# Reshaping a Nanobody Surface Against a Copper-Binding Protein

The target is a copper-binding protein from an unclassified *Caulobacter*.

Target sequence: MRAPLPFAALAAFLALSPPAVSAQAQGGEWSSAQTIEIQLSNYKFEPNTITMRRGQPYRLHLVSTGDHSFSSPKFFAAAQIAPQDAAMVTGGKIEVDKGAPRDVLLIPQQVGTYEFHCTHFMHAPMGMSGHITVQ

Starting nanobody sequence: DVQLVESGGGLVQAGGSLGLSCAASGTIPIPPLAGWYRQAPGKQREMVATSSIDGYTKYADSAKGRFTISRDNAKNTVYLQMNSLKPEDTAVYYCNYRMLDSSDNLRDYWGQGTQVTVSS

Computed backbone of the complex, before any changes:
Amino acid sequence: MRAPLPFAALAAFLALSPPAVSAQAQGGEWSSAQTIEIQLSNYKFEPNTITMRRGQPYRLHLVSTGDHSFSSPKFFAAAQIAPQDAAMVTGGKIEVDKGAPRDVLLIPQQVGTYEFHCTHFMHAPMGMSGHITVQ
Amino acid sequence: DVQLVESGGGLVQAGGSLGLSCAASGTIPIPPLAGWYRQAPGKQREMVATSSIDGYTKYADSAKGRFTISRDNAKNTVYLQMNSLKPEDTAVYYCNYRMLDSSDNLRDYWGQGTQVTVSS
């Protein structure tokens, strides 16, 4: 009688691979930020009327076809700004050059209507402005 | 030249309470946004609570239900009441005032920090 071959019962141990990539994507209040895209062009923001909810995180995504700015000092003063983006808004405005999109992560904290405009010469008088309503 | 001064930190047992306060060292406008942040060793500074000038408050998830931010605008002072403290609340706590200067530049004023240590 031939002896049976031993079963190699390979108990696969789950090395729980930490889902490190997934965990970093799921952390923090910034991960739930909603994107608001604003296109800057000659004398125009599109959209030029924006609504935000107080206490909700947003990613403000600014894209420009020329050299423009997004200036809203009172809005930025009443918002949490993500630490990595704080230097970008120190002047109460964001410079947005042609082909160089800007992102700012923020949480508006105060209800109100906040004006924004381009600070480049004559752009605001020519109508390059808009409003953010925080409700 | 403005400095923020925190006080009220210290050593406390888990489950205990501490009250922090923060006052400006000079005459400044009442800030639109004030808050408390903390930094544990080896970690980045994180928001704990913020209070807008109109009384709206926001808390980090780790602080909700245990911590209360408040403001006394007449004294230009901000407070953090911390209850049910846990060892993971151990950190240096910083107050922050955000405002505009006369040139519309954002100014973030920070205190030097106060240590909070929660023993198990």

Every structure and every binding outcome below is a computed estimate, not a measurement, and would need experiments to confirm it.

## Trial 1: L33W, Y56F and R98G

With L33W, Y56F and R98G made together, the overall complex is predicted to be far more loosely bound, so the starting design remains the current lead. Residues are numbered sequentially along each chain.

In the lead, L33 in CDR1 sits against the target's A79 and Q109. Y56 in CDR2 lies over R54, G55 and Q109. R98 in CDR3 rests on A77, and its side chain hydrogen-bonds to the backbone of A79. With the three changes in place, the model no longer settles on a trustworthy placement, so no new contacts can be read. One likely contributor is G98, which has no side chain with which to replace what R98 does. The trial cannot divide the loss among the three positions.

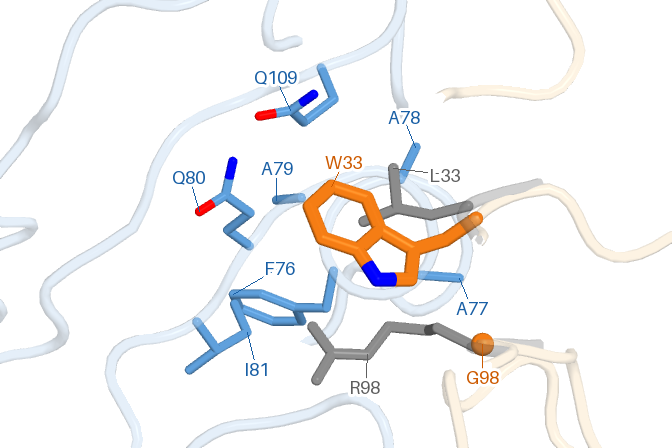
Close-up of L33W and R98G laid onto the earlier design's pose, with old side chains gray, new ones orange, and target residues F76, A77, A78, A79, Q80, I81 and Q109 blue. Each close-up shows one of several predicted models, with close polar atoms joined by dashes; the description keeps to bonds found in a majority of the models.

## Trial 2: K58L

Trial 2 makes a single change, K58L. Predicted verdict: a gain, and K58L is carried forward into the current lead.

Position 58 is in CDR2, facing I107 on a target strand and Q109 in the loop that follows. K58 touches both residues, and so does L58, although the binder as a whole shifts in its modelled placement. The list of neighbors is therefore the same, and what differs is the character of the side chain. A plausible reason for the gain is that an apolar leucine suits the greasy surface of I107 better than a charged lysine does.

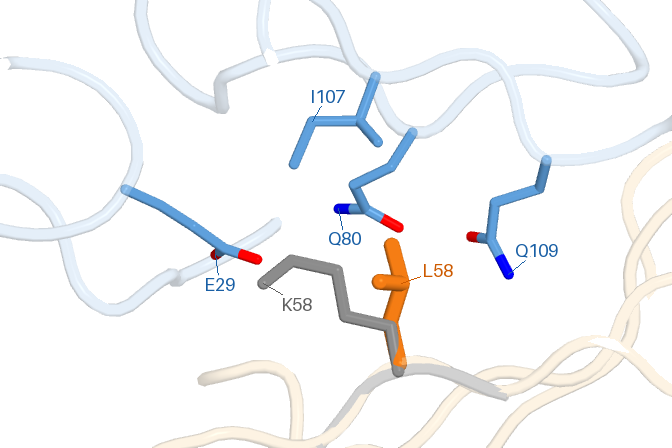
Close-up of K58L, with the old binder laid onto the new pose, beside target residues E29, Q80, I107 and Q109.

## Trial 3: S52A

If you make S52A in this binder, predicted binding to the target goes down, and the current lead stays as it was.

S52 is another CDR2 residue. In the lead it touches Q109 of the target, and its side chain hydrogen-bonds to that residue's backbone. A52 still touches Q109, but alanine has no hydroxyl, so the hydrogen bond disappears. The binder also shifts, and M47 in the framework picks up a contact with Q80. That new contact does not offset the change in the prediction. The lost hydrogen bond is the most direct explanation, though the shift may contribute.

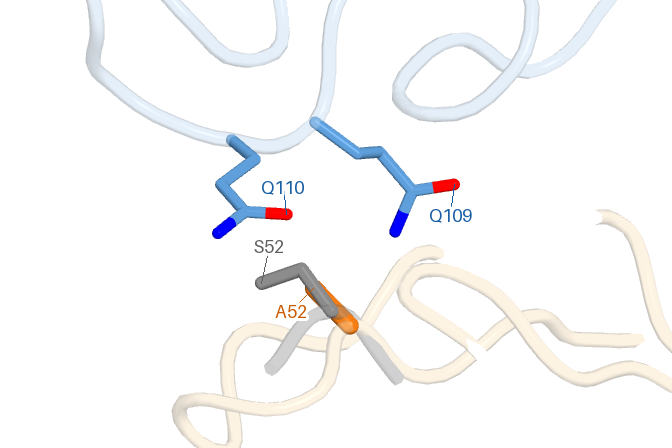
Close-up of S52A beside target residues Q109 and Q110.

## Trial 4: S52T, D54Q and R98L

With S52T, D54Q and R98L combined, the overall complex is predicted to be far more loosely bound. None of the three is kept.

Before the changes, S52 hydrogen-bonds to the backbone of Q109, D54 in CDR2 forms a salt bridge with the target's R54, and R98 combines its contact with A77 with a hydrogen bond to the backbone of A79. Afterwards the modelled placement is too uncertain to interpret. The chemistry still suggests a cost: glutamine is neutral and cannot form a salt bridge with R54, and leucine's side chain cannot hydrogen-bond. How much each change matters remains open.

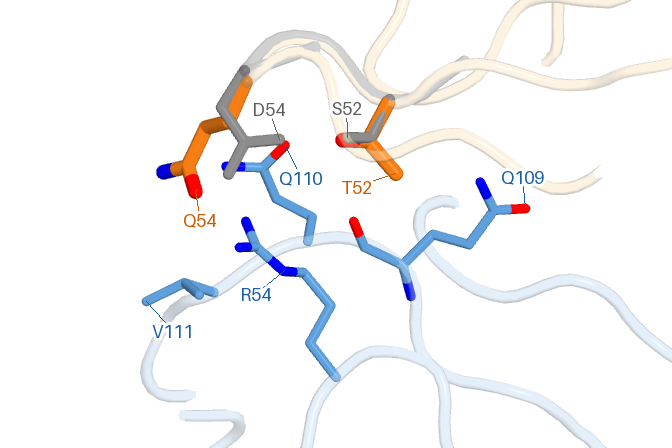
Close-up of S52T and D54Q laid onto the earlier design's pose, beside target residues R54, Q109, Q110 and V111.

## Trial 5: L100F

Trial 5 tests L100F by itself. Predicted verdict: a loss, so L100 stays in the current lead.

L100, in CDR3, lies against a helical patch of the target made of P73, K74 and A77. F100 keeps P73 and A77 but loses K74. The binder shifts as well, bringing M47 onto Q80 and R98 onto I81. Phenylalanine is apolar like leucine but bulkier, so the patch may not accommodate it easily in this version of the binder. The contacts, with some lost and others gained, do not settle the matter.

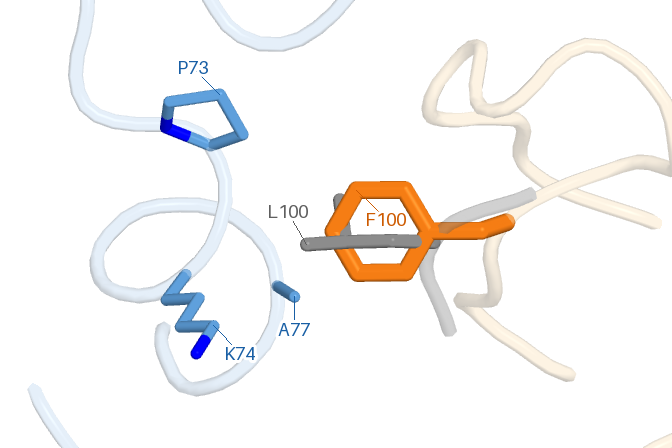
Close-up of L100F beside target residues P73, K74 and A77.

## Trial 6: S52T

If you make S52T in this binder, predicted binding to the target goes down, and by a large margin. The current lead is unchanged.

Threonine keeps serine's hydroxyl and adds a methyl group. In the model, T52 still touches Q109 but no longer hydrogen-bonds to its backbone. The binder shifts, and the disturbance spreads: D54 loses its salt bridge with R54, P32 in CDR1 leaves A77, and Y56 leaves G55. Two contacts appear, Y37 with P83 and M47 with Q80. The extra bulk at position 52 is the likeliest trigger, since keeping the hydroxyl is not enough to keep the bond.

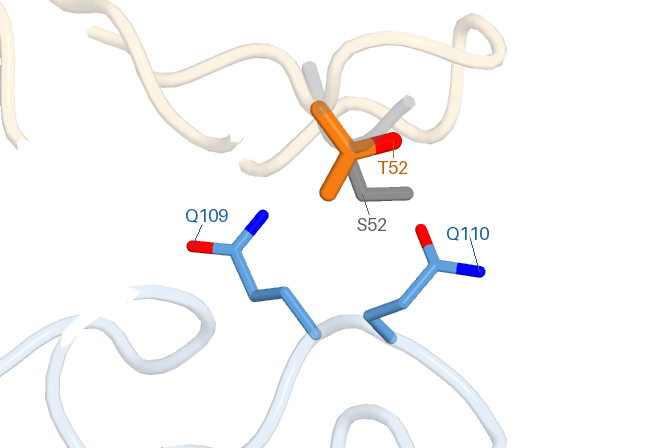
Close-up of S52T beside target residues Q109 and Q110.

## Trial 7: L33W

With L33W alone, the overall complex is predicted to be far more loosely bound, and L33 stays.

In the current lead, L33 touches A78 and A79 as well as Q109. With W33 the model again finds no placement it can support, so there are no replacement contacts to compare. Tryptophan is much larger than leucine, and a crowded fit against these small alanines is a reasonable inference. This trial also sheds light on the first one: L33W is enough by itself to bring a large predicted loss, although Y56F and R98G remain unjudged.

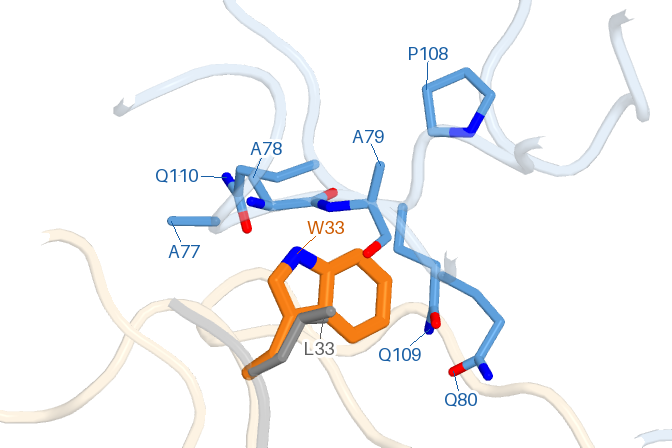
Close-up of L33W laid onto the earlier design's pose, beside target residues A77, A78, A79, Q80, P108, Q109 and Q110.

## Trial 8: N105L

Trial 8 changes N105 to leucine. Predicted verdict: a gain, and N105L joins K58L in the current lead.

Position 105 is in CDR3, at the edge of the interface near a target loop. N105 makes only slight contact with T90 and G91, and L105 makes only slight contact with G91. The clearer difference is next door, where L106 gains a hydrogen bond between its backbone and that of G91. An apolar side chain may simply be more comfortable here than a polar one, but with contacts this slender the explanation is tentative.

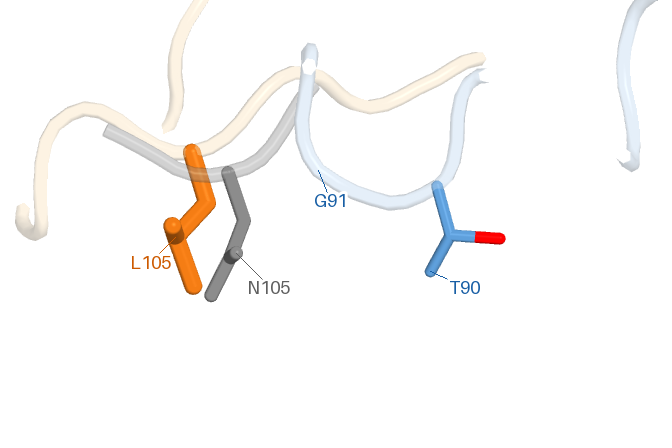
Close-up of N105L beside target residues T90 and G91.

## Trial 9: R98V

If you make R98V in this binder, predicted binding to the target goes down steeply. The current lead keeps R98.

R98 now touches A77 and I81, and its side chain still hydrogen-bonds to the backbone of A79. It thus serves both an apolar surface and a polar backbone group. V98 leaves the model without a dependable placement. Valine is shorter and its side chain cannot hydrogen-bond, so it can offer at most the apolar half of arginine's role. That is the likely reason for the loss, and here no other change clouds the result.

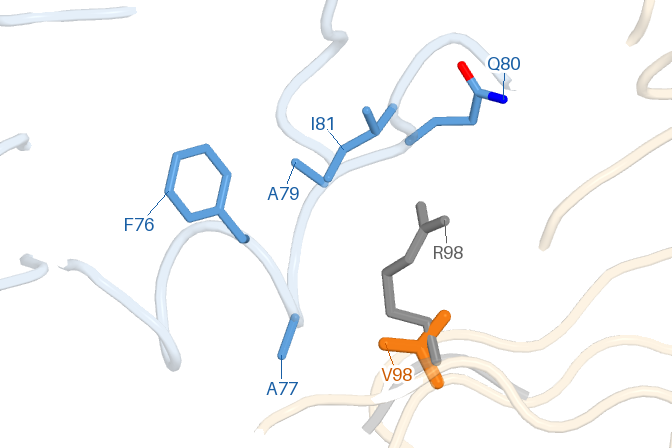
Close-up of R98V laid onto the earlier design's pose, beside target residues F76, A77, A79, Q80 and I81.

## Trial 10: S51R, D54S and L100S

With S51R, D54S and L100S together, the overall complex is predicted to be far more loosely bound, and the current lead stands.

S51 in CDR2 only grazes Q109, and R51 does the same. D54 gives up its salt bridge with R54; S54 hydrogen-bonds to Q110 instead, partly through its own backbone. L100 and S100 both touch P73. Elsewhere, S52 gains contact and a hydrogen bond with Q110, and D104 reaches P73, while L106 loses its backbone pairing with G91 and its contacts with G91 and G92. The loss of the charge pair with R54 is one plausible cost, but the three changes cannot be separated.

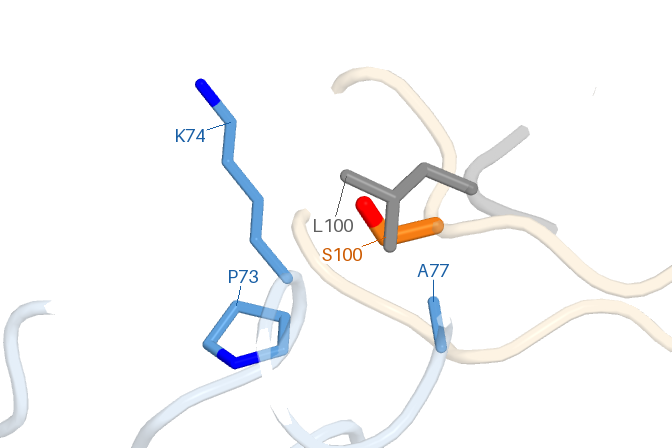
Close-up of L100S beside target residues P73, K74 and A77.

## Trial 11: L58F

Trial 11 replaces L58 with phenylalanine. Predicted verdict: neutral, so the current lead keeps L58.

L58 touches I107 and Q109. F58 keeps both and extends to E29 and G55. The longer list of neighbors brings no predicted benefit. Both side chains are apolar, which probably explains why they perform alike beside I107; the added reach toward a charged glutamate and a glycine seems to count for little.

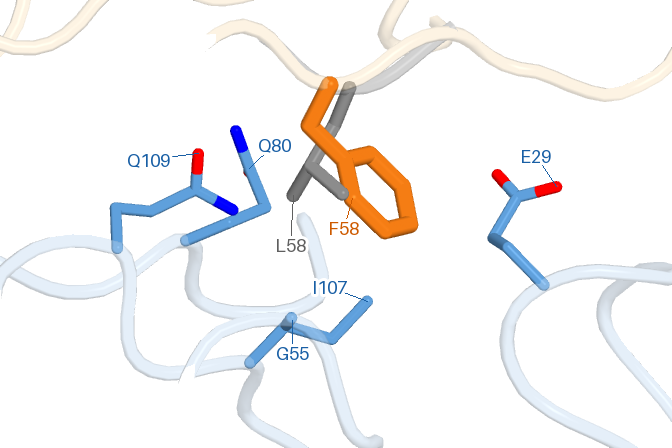
Close-up of L58F beside target residues E29, G55, Q80, I107 and Q109.

## Trial 12: L58K

If you make L58K in this binder, predicted binding to the target goes down by a large margin. L58 remains in the current lead.

This change restores the starting residue in a binder that now also carries L105. K58 touches I107 and Q109, just as L58 does. Other parts of the interface differ: Y37 loses a hydrogen bond to Q80, and L106 loses its backbone pairing with G91. D61 also moves away from the like-charged E29, which should help if anything. As in the second trial, the inference is that a charged side chain is a poor partner for I107.

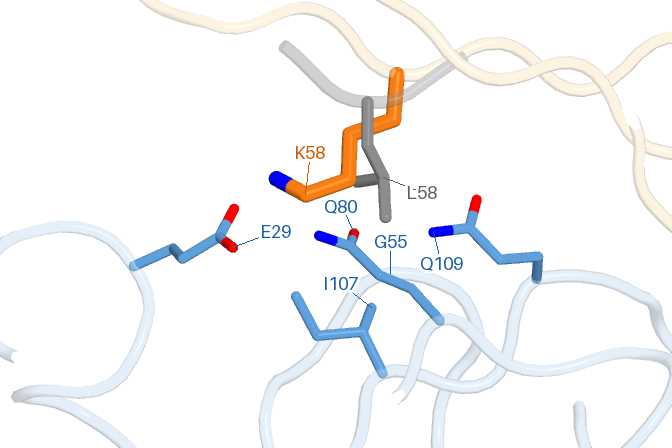
Close-up of L58K beside target residues E29, G55, Q80, I107 and Q109.

## Trial 13: Y56W, L58M and L106S

With Y56W, L58M and L106S made at once, the overall complex is predicted to be more loosely bound. All three are set aside.

W56 touches the same residues as Y56: R54, G55 and Q109. M58 likewise matches L58 on I107 and Q109. The visible change is in CDR3, where L106 rests on F76, A77, G91 and G92, while S106 reaches only P73 and A77, keeping the backbone pairing with G91. The binder shifts, S52 and I53 gain hydrogen bonds to Q110, and Y37 loses its bond to Q80. Small, polar serine is a weak substitute for leucine beside F76, which may explain part of the loss, but the combination leaves this unproven.

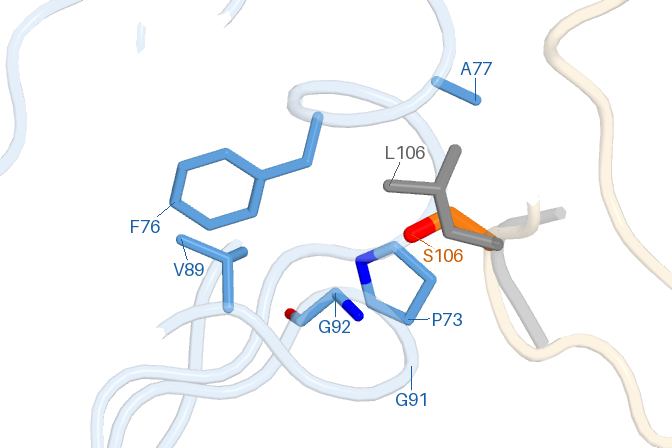
Close-up of L106S beside target residues P73, F76, A77, V89, G91 and G92.

## Trial 14: I53A, D54E and L100F

Trial 14 combines I53A, D54E and L100F. Predicted verdict: a large loss, with no change to the current lead.

In the lead, I53 has slight contact with Q110, D54 holds its salt bridge with R54, and L100 touches P73. The model of the new version is too uncertain to show what replaces them. Glutamate carries the same charge as aspartate but is longer, so charge alone does not guarantee that the pairing with R54 survives. The trial does not reveal which change does the damage.

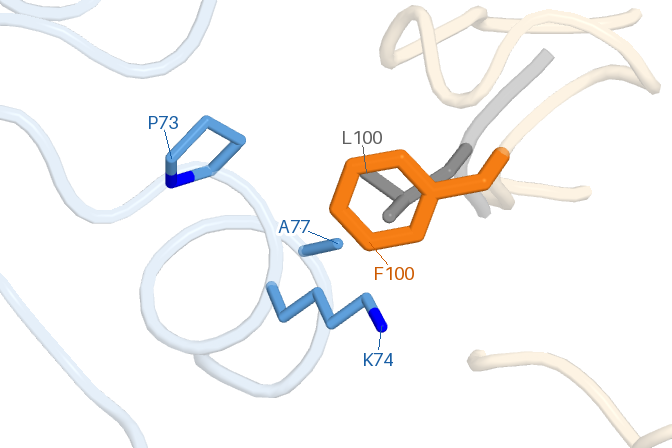
Close-up of L100F beside target residues P73, K74 and A77.

## Trial 15: T57A, L100F and L106Y

If you make T57A, L100F and L106Y in this binder, predicted binding to the target goes up, and all three enter the current lead.

T57 and A57 both contact Q109 only lightly. F100 touches P73, K74 and A77, where L100 touched P73 alone. Y106 keeps the contacts of L106 with F76, A77, G91 and G92, along with the backbone pairing to G91. The binder shifts, T50 gains hydrogen bonds to Q80 and Q109, and S52 gains one to Q110, while Y37 loses its bond to Q80. Broader aromatic contact with the helical patch may help. Yet L100F alone is predicted to weaken an earlier lead, so its value seems to depend on its surroundings, and the gain belongs to the set.

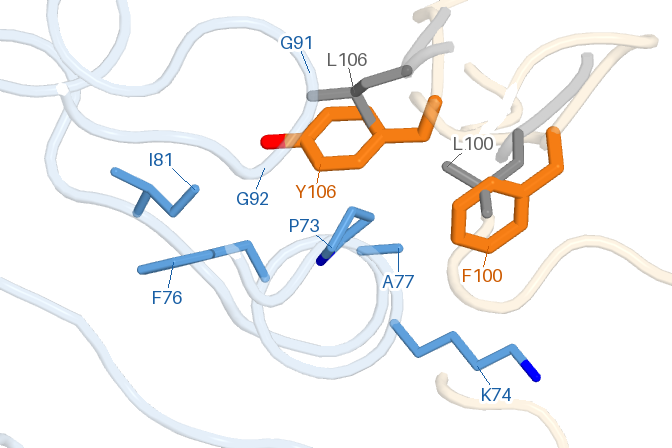
Close-up of L100F and L106Y, with the old binder laid onto the new pose, beside target residues P73, K74, F76, A77, I81, G91 and G92.

## The final design

The last lead is the best design overall. It carries K58L, N105L, T57A, L100F and L106Y, and is predicted to bind far more tightly than the starting nanobody.

Final nanobody sequence: DVQLVESGGGLVQAGGSLGLSCAASGTIPIPPLAGWYRQAPGKQREMVATSSIDGYALYADSAKGRFTISRDNAKNTVYLQMNSLKPEDTAVYYCNYRMFDSSDLYRDYWGQGTQVTVSS

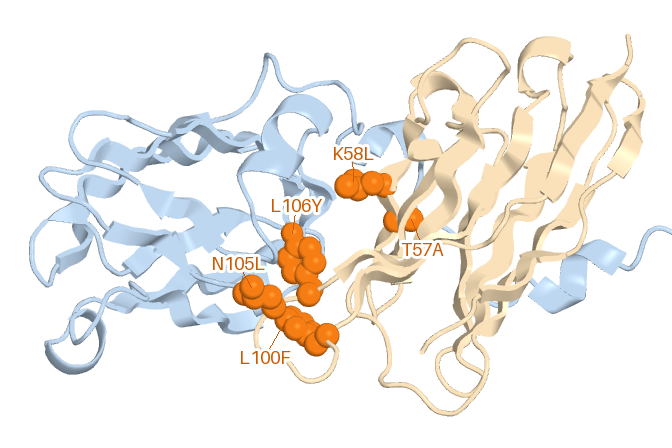
The whole final complex, target pale blue and binder pale orange, with the side chains that differ from the start shown as orange spheres.

## What this target wants from a binder

The predictions favor a binder that matches a mixed surface: apolar patches around I107 and the P73–A77 helix, with polar and charged anchor points between them.

At position 58, beside I107, they favor an apolar side chain. Leucine and phenylalanine come out alike, while lysine is worse in both direct comparisons. At position 52, they favor serine, small and able to hydrogen-bond to the backbone of Q109; alanine loses the bond, and threonine fares worse still. At position 33, leucine is favored over bulky tryptophan.

Position 98 favors arginine, which covers A77 and hydrogen-bonds to the backbone of A79. Valine alone brings a large predicted loss, and glycine and leucine appear only in losing combinations. Position 54 probably favors aspartate, paired with R54, though its replacements were never tested alone.

In CDR3, leucine is favored at 105. Phenylalanine at 100 and tyrosine at 106 succeed together with T57A, but their separate contributions are unknown, and phenylalanine at 100 does poorly in other settings. Serine at either position appears only in losing sets. Y56 is also best left alone for now, since its replacements were tried only in losing combinations.

The things to avoid are a charge against I107, extra bulk at 33 or 52, and the loss of R98's hydrogen bond. A longer list of contacts is not a reliable guide by itself: the predictions reward side chains whose size and polarity suit their neighbors.